An arginine on a strand near the C terminus sets a positive charge beside a patch of valines and prolines on the target, an ASCH domain-containing protein from an unclassified Streptomyces. The binder modelled against this site is a nanobody of 119 residues. All structures here are generated by computation, and the effects on binding are predicted from them rather than measured.

Target sequence: MNSQSLYFHPDYLDAVRAGRKTTTVRFRDPVEAGPVSLVFELDEEVVLPGVVTQVTEKTVARLSDVDARADGFRDLAELHDRLRYHYPDIGPADTITVVHFRPVR

Starting nanobody: QVKLQESGGGLVQPGGSLRLSCASSVPISNFDILGWYRQAPGKQRELVAGITRDGVPFYADSVKGRFTISRDDAKNTVFLQMNSLTTEDTAVYYCNALRYLDDDDPEYWGQGTQVTVSS

Predicted structure:
Amino acid sequence: MNSQSLYFHPDYLDAVRAGRKTTTVRFRDPVEAGPVSLVFELDEEVVLPGVVTQVTEKTVARLSDVDARADGFRDLAELHDRLRYHYPDIGPADTITVVHFRPVR
Amino acid sequence: QVKLQESGGGLVQPGGSLRLSCASSVPISNFDILGWYRQAPGKQRELVAGITRDGVPFYADSVKGRFTISRDDAKNTVFLQMNSLTTEDTAVYYCNALRYLDDDDPEYWGQGTQVTVSS
Repeated sequence: MNSQSLYFHPDYLDAVRAGRKTTTVRFRDPVEAGPVSLVFELDEEVVLPGVVTQVTEKTVARLSDVDARADGFRDLAELHDRLRYHYPDIGPADTITVVHFRPVR
Repeated sequence: QVKLQESGGGLVQPGGSLRLSCASSVPISNFDILGWYRQAPGKQRELVAGITRDGVPFYADSVKGRFTISRDDAKNTVFLQMNSLTTEDTAVYYCNALRYLDDDDPEYWGQGTQVTVSS
């Protein structure tokens, strides 16, 4: 059942291929372990076959610099800024999902 | 033609263990993802566990800590060790294999083996 897709900004393609981005933080977006299409919307859509290896939950307040770097950011401040950009009403007590993934190859 | 054959299902009491095997007619190194799915009556088929070609396992939340997937490439076999079974684990268990090719992503299924957890 390979119907699950994760969508990414095209700027993350190189980091995902290189293994520098190994998580994606999601809010109000259920994700399950298993096969996944990793979709990057360049001029033409780029799809990498991938796998979600683990899904964990924590509050925004418990995010760390380690979480931020796994998500492909320099530090926690950059991750927080990105979350507020995408979810303007997000706060420290909100539960987010840390989705662990990798390309299959 | 790829053939996957499950074995090891059966009747077991709650708290018991079973080990499922899935034998492949071709080398399992040919597949990018090998795994186990299950389907209880009236429910959709769901992921149980999977393992990548390079040996990275993944599990559904409902089985983490109780089930272990493994592979033995020399035997062309993937295994599912199921411990601490509950009645919620009762289902037909299917072996699954995915291969990614340039112009196709073929997926293969076994015929299934019944696991029944009942006192």

Residues are numbered sequentially along each chain, not by an antibody scheme. In the nanobody's CDR1, Asp32 lies against target Val104, and Ile33 against target Pro35 and Val104. In CDR2, Asp54 forms a salt bridge with the target's arginine, Arg102, while Phe58 covers nearby strands. In CDR3, Leu98 meets target Pro35, Tyr100 meets target Pro49 and Val104, and Glu107 hydrogen-bonds to the backbone of target Met1. Framework Leu47 touches target Ala33. Each mutant is made from, and compared with, the best design so far, called the current lead.

The first mutant is D32L/F58Y/Y100W. On the target, the original aspartate touches Val104, the phenylalanine covers Gly34, Val51 and Thr53, and the tyrosine spans Pro49 and Val104. The combination is predicted to impair binding severely, and the starting design stays. The mutant cannot be placed reliably on the target. Larger aromatic groups may fit poorly, or the lost charge may matter, but these effects cannot be separated.

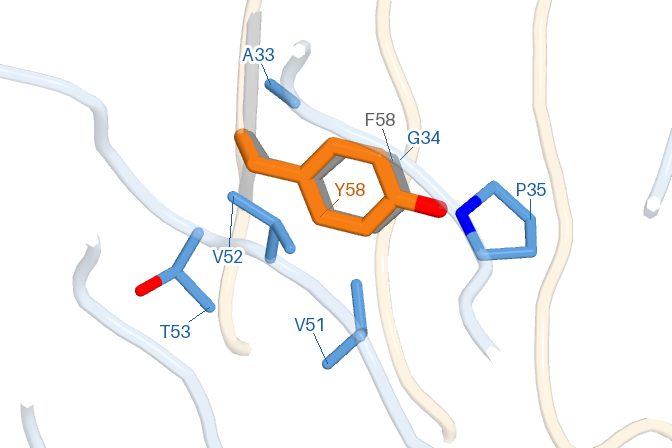
F58Y laid onto the earlier pose near target Gly34, Val51 and Thr53, with the old side chain gray, the new one orange and target residues blue. Throughout, dashed lines are the polar contacts of just the one model drawn; the description keeps to bonds found in a majority of the models.

R53T shortens a CDR2 arginine that has no stable contact with the target. This mutation is predicted to improve binding, and the mutant becomes the current lead. The threonine has no regular partner either, although binder Tyr37 now touches target Met1 and binder Glu107 loses its hydrogen bond there. Removing a positive charge may ease repulsion from target Arg102 and Arg105.

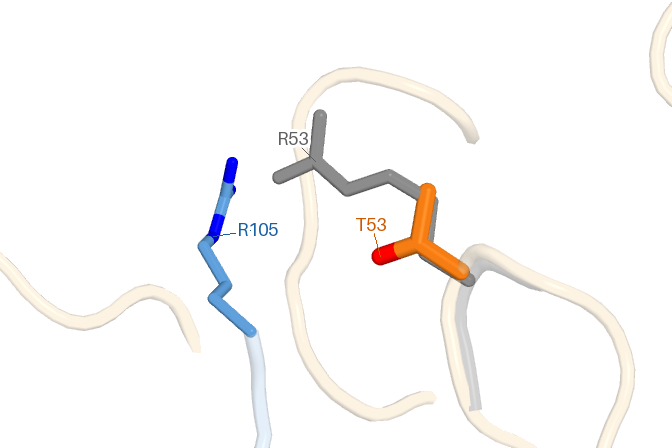
R53T in the binder, shown with target Arg105.

D104E lengthens an acidic side chain in the binder's CDR3 that makes no lasting contact. The change is predicted to be tolerated, with no clear gain, and is not kept. The glutamate also stays free of the target, so preserving the charge at such a position probably alters little.

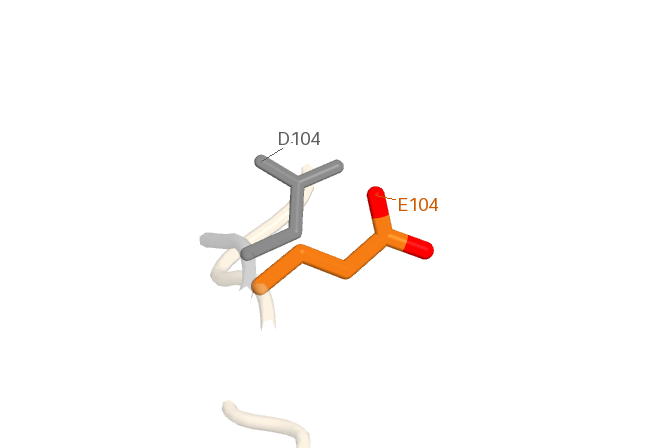
D104E in the binder, with no target residue near enough to draw.

In I33V/T52P/Y59G, the isoleucine being replaced rests on target Pro35 and Val104. The threonine only grazes target Val51 and Arg102, as the tyrosine does target Ala33. The set is predicted to be highly damaging. Binder Val33 only brushes target Pro35 and Val51, Pro52 settles on target Val51, and Gly59 just reaches target Thr53. Binder Val56 and Tyr100 gain hydrogen bonds, but Asp32 leaves target Val104 and Tyr37 leaves target Met1. Looser packing, perhaps with a CDR2 backbone disturbed by proline and glycine, may outweigh the new bonds.

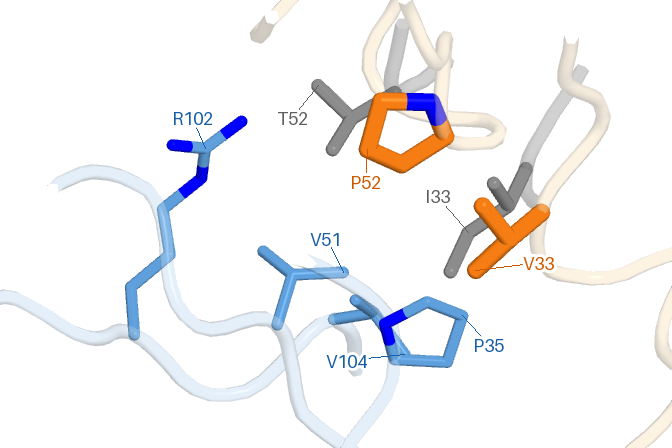
I33V and T52P beside target Pro35, Val51, Arg102 and Val104.

V56E puts a carboxylate in place of a CDR2 valine that leans on target Thr53. It is predicted to impair binding greatly. Yet the glutamate retains that contact and forms a salt bridge with target Arg102, which also gains a hydrogen bond from binder Thr52. These contacts do not explain the result. One possibility is that stripping water from a second acid so near binder Asp54 costs more than the bridge returns.

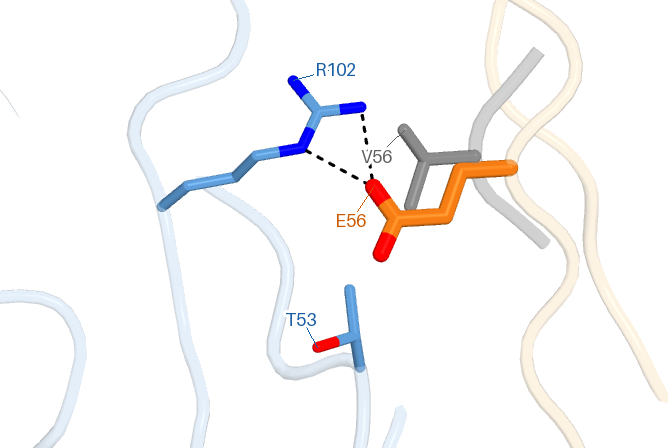
V56E with target Thr53 and Arg102.

D54A trims away the carboxylate that pairs with target Arg102. The mutation is predicted to be severely damaging, and no dependable binding geometry emerges. Because only one residue changes, the result points to Asp54 itself, whose salt bridge probably helps to position CDR2.

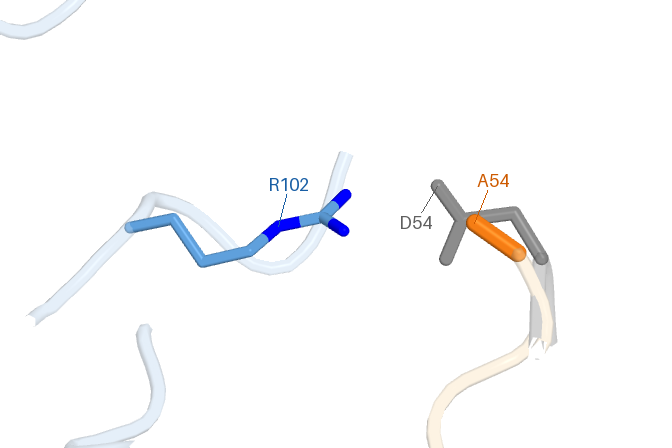
D54A laid onto the earlier pose, next to target Arg102.

Y59D exchanges a CDR2 tyrosine, in marginal contact with target Ala33, for an acid. Predicted binding is essentially unchanged, so the current lead still carries R53T alone. The aspartate makes the same faint contact, suggesting that the ring contributes little to this interface.

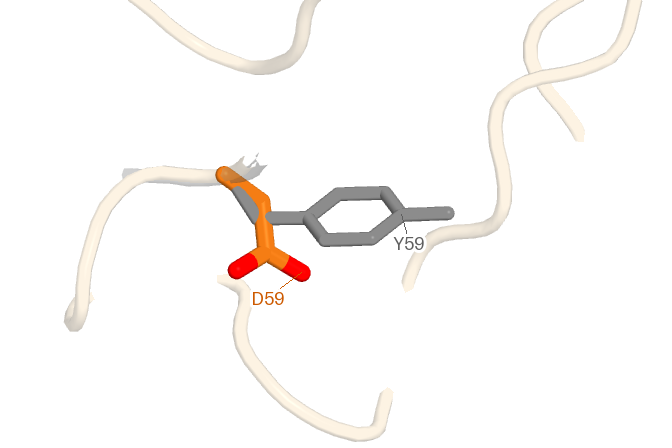
Y59D in the binder, with no target residue close enough to be shown.

T52E introduces an acid where the threonine lightly touches target Val51 and Arg102. This is predicted to impair binding sharply, and the mutant's placement is uncertain. A nearby arginine does not guarantee a useful ion pair, and the longer, charged side chain may lack room here.

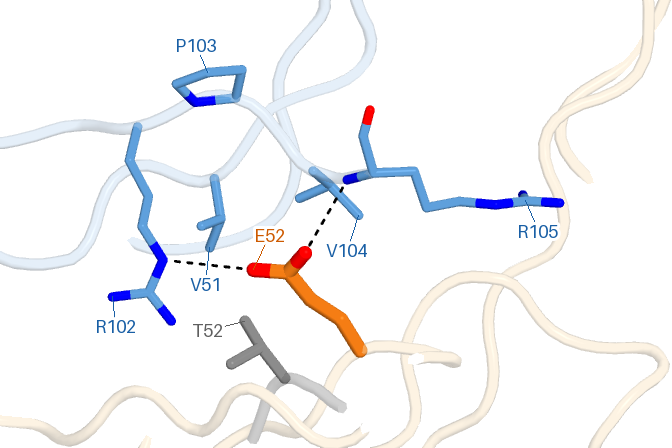
T52E with target Val51 and the stretch from Arg102 to Arg105.

D32L is next made alone. In the current lead, binder Asp32 both contacts target Val104 and forms a salt bridge with target Arg105. Leucine is predicted to be very damaging, and the modelling finds no convincing complex. Although a hydrocarbon side chain might suit the valine, it cannot pair with the arginine, a likely reason for the loss.

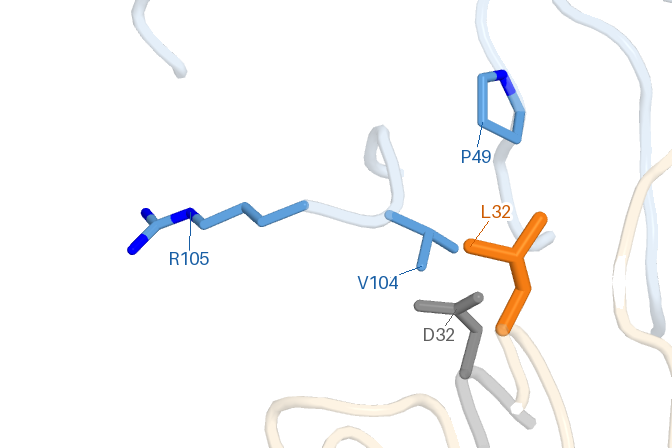
D32L near target Pro49, Val104 and Arg105.

D32Q replaces the same aspartate, the partner of target Val104 and Arg105, with a polar but neutral residue. The mutation is predicted to impair binding by a wide margin. Glutamine lies against both target residues, and binder Ile33 gains contact with target Val51, but the salt bridge is gone. Contact alone apparently cannot stand in for charge.

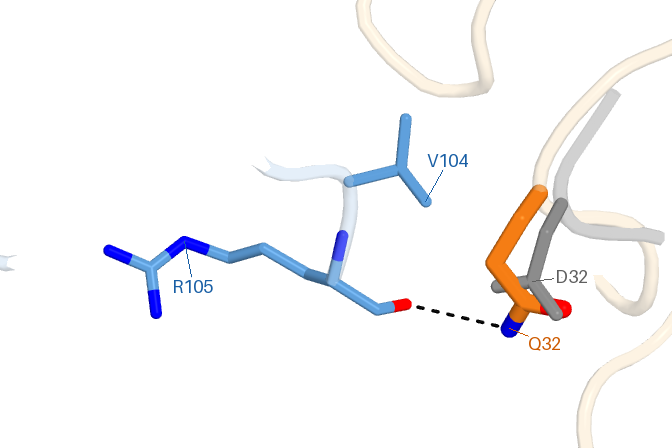
D32Q alongside target Val104 and Arg105.

D32G/Y59G/Y100K alters the aspartate at target Val104 and Arg105, the tyrosine skimming target Ala33, and the tyrosine on target Pro49 and Val104. Together the mutations are predicted to be strongly damaging, leaving no trustworthy arrangement to inspect. Losing an acid and adding a lysine plausibly disfavors this basic region, though no single mutation can be blamed.

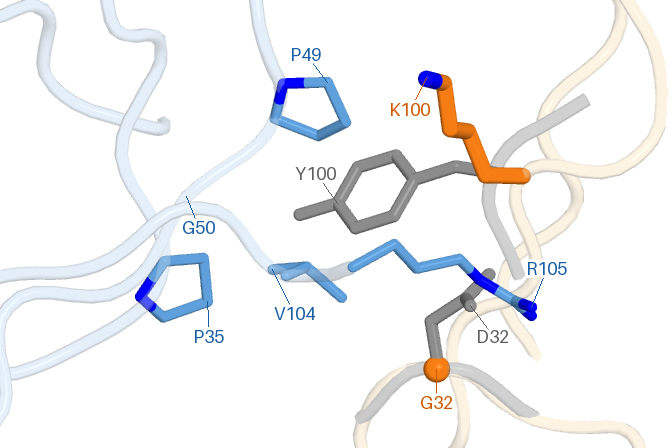
Y100K and D32G laid onto the earlier pose, near target Pro49, Val104 and Arg105.

D32T offers target Val104 and Arg105 a side chain close in size to the aspartate they normally touch. Threonine is predicted to impair binding heavily, and the complex is poorly defined. Nonpolar, long polar and short polar replacements all fare badly, which suggests that the missing negative charge is their common defect.

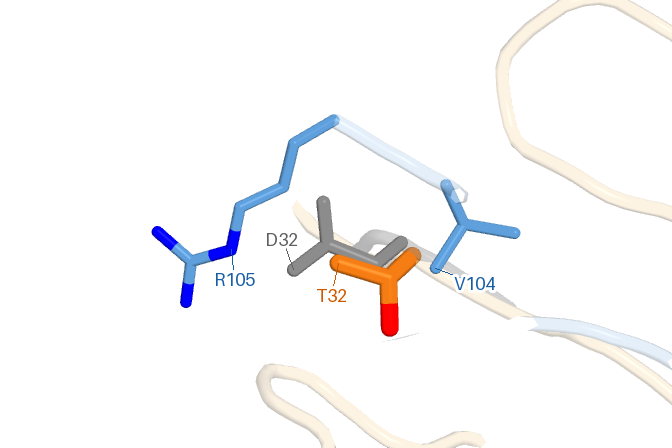
D32T with target Val104 and Arg105.

F58R/Y59W/Y100R changes three aromatic residues. In the current lead, Phe58 covers target Gly34, Pro35, Val51 and Thr53, Tyr59 just reaches target Ala33, and Tyr100 rests on target Pro49 and Val104. This trio is predicted to be very damaging. No reliable complex results, perhaps because two rings that sit on largely nonpolar surface give way to charges that the target's arginines would repel.

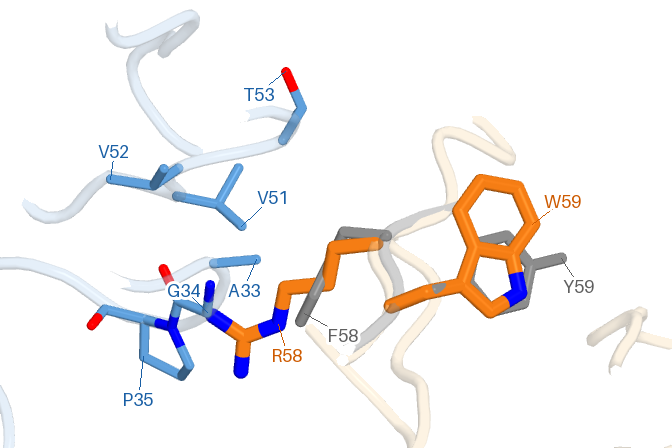
F58R and Y59W laid onto the earlier pose, by target Ala33 to Pro35 and Val51 to Thr53.

D102E/D105T/P106L alters three residues of the binder's CDR3, none in sustained contact with the target. The combination is predicted to be advantageous and joins R53T in the current lead. The new side chains also lack steady partners, but the binder's framework Trp109 now lies against target Met1. Replacing a proline and removing one charge may let the loop settle differently, although the benefit cannot be assigned to any one mutation.

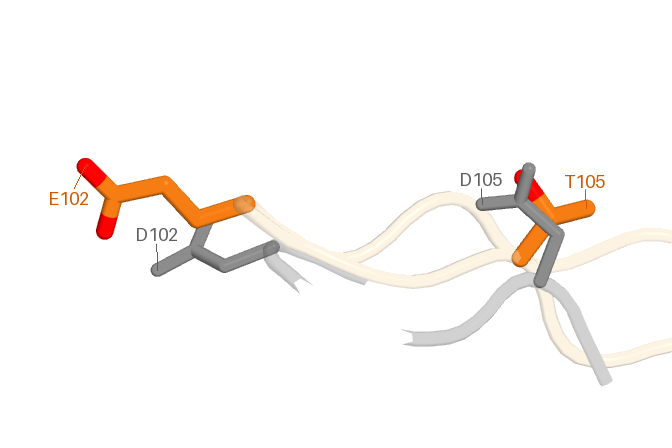
D102E and D105T in the binder, with no target residue within drawing range.

D32T/D54N/F58I neutralizes the aspartates paired with target Arg105 and Arg102, and removes the ring that now spans target Ala33, Gly34, Pro35, Val51 and Thr53. These changes are predicted to impair binding drastically, and the mutant adopts no well-defined position. Losing both salt bridges is a plausible cause. Since D32T alone is already very costly in the earlier lead, little can be concluded about asparagine or isoleucine.

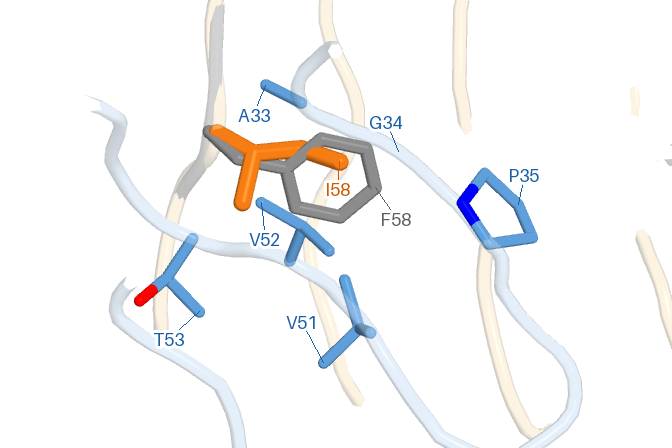
F58I laid onto the earlier pose, over target Ala33 to Pro35 and Val51 to Thr53.

Y100P replaces a tyrosine that rests on target Pro49 and Val104 and, in the current lead, makes a backbone hydrogen bond to target Arg105. Proline is predicted to be damaging, though less so than the Asp32 mutations. It retains only a glancing contact with that arginine, while binder Ile33 picks up target Val51. The loss probably reflects both the missing ring and the constraint that proline places on the backbone.

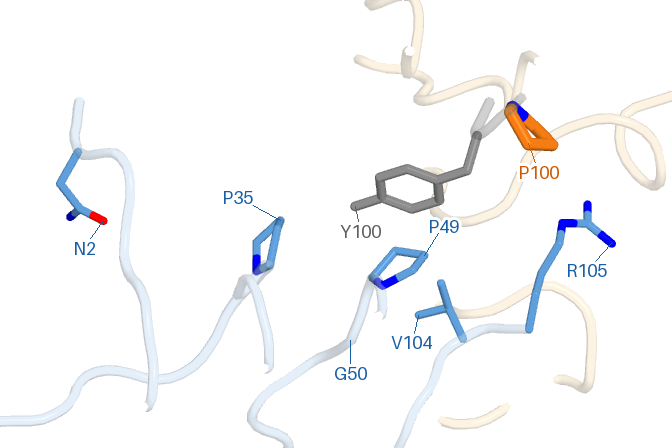
Y100P near target Pro49, Val104 and Arg105.

D32G/F58R/Y100R removes the acid paired with target Arg105 and substitutes arginines for the rings over target Val51 and Pro49. The set is predicted to impair binding profoundly, and the current lead stands. Without a credible complex the cause is uncertain, but lost aromatic packing and added positive charge could both contribute.

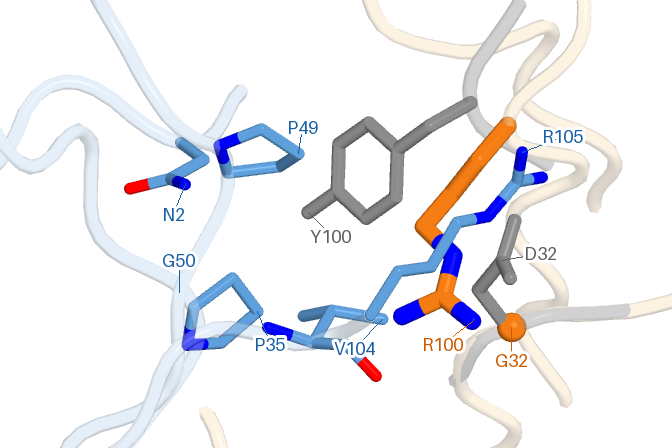
Y100R and D32G laid onto the earlier pose, beside target Pro49, Val104 and Arg105.

The best design overall is R53T/D102E/D105T/P106L. It is predicted to bind far better than the starting nanobody, with moderate confidence in the modelled interface.

Final nanobody: QVKLQESGGGLVQPGGSLRLSCASSVPISNFDILGWYRQAPGKQRELVAGITTDGVPFYADSVKGRFTISRDDAKNTVFLQMNSLTTEDTAVYYCNALRYLEDDTLEYWGQGTQVTVSS

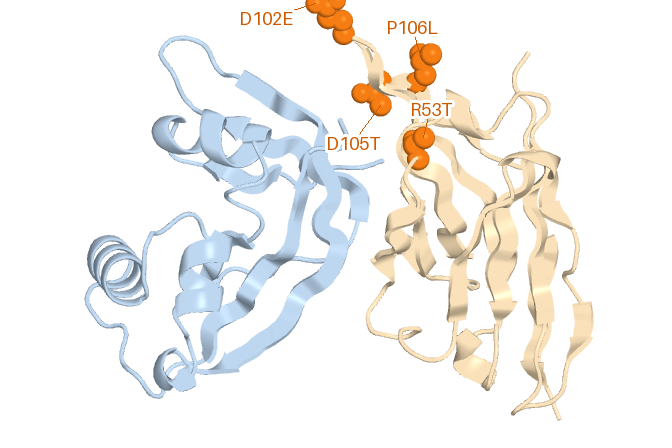
The whole final complex, with the target pale blue, the binder pale orange and side chains that differ from the start as orange spheres.

For this target, the predictions favor a binder that pairs acids with the two arginines and covers the neighboring nonpolar surface. The clearest preferences, supported by single mutations, are for binder Asp32 opposite target Arg105, Asp54 opposite target Arg102, and the aromatic Tyr100 over target Pro49 and Val104. Binder Phe58 provides the broadest contact, and Ile33 and Leu98 add hydrophobic packing on target Pro35, although none of these three is tested alone. Small, uncharged residues are favored over glutamate at binder positions 52 and 56, so extra acids do not automatically help.

The predicted gains come from outside the direct contacts, with threonine in place of arginine at binder position 53 and a revised end of CDR3. The predictions therefore favor varying such peripheral positions, while avoiding neutral replacements for the two bridging aspartates, proline at binder position 100, and combinations that trade the contacting rings for positive charges.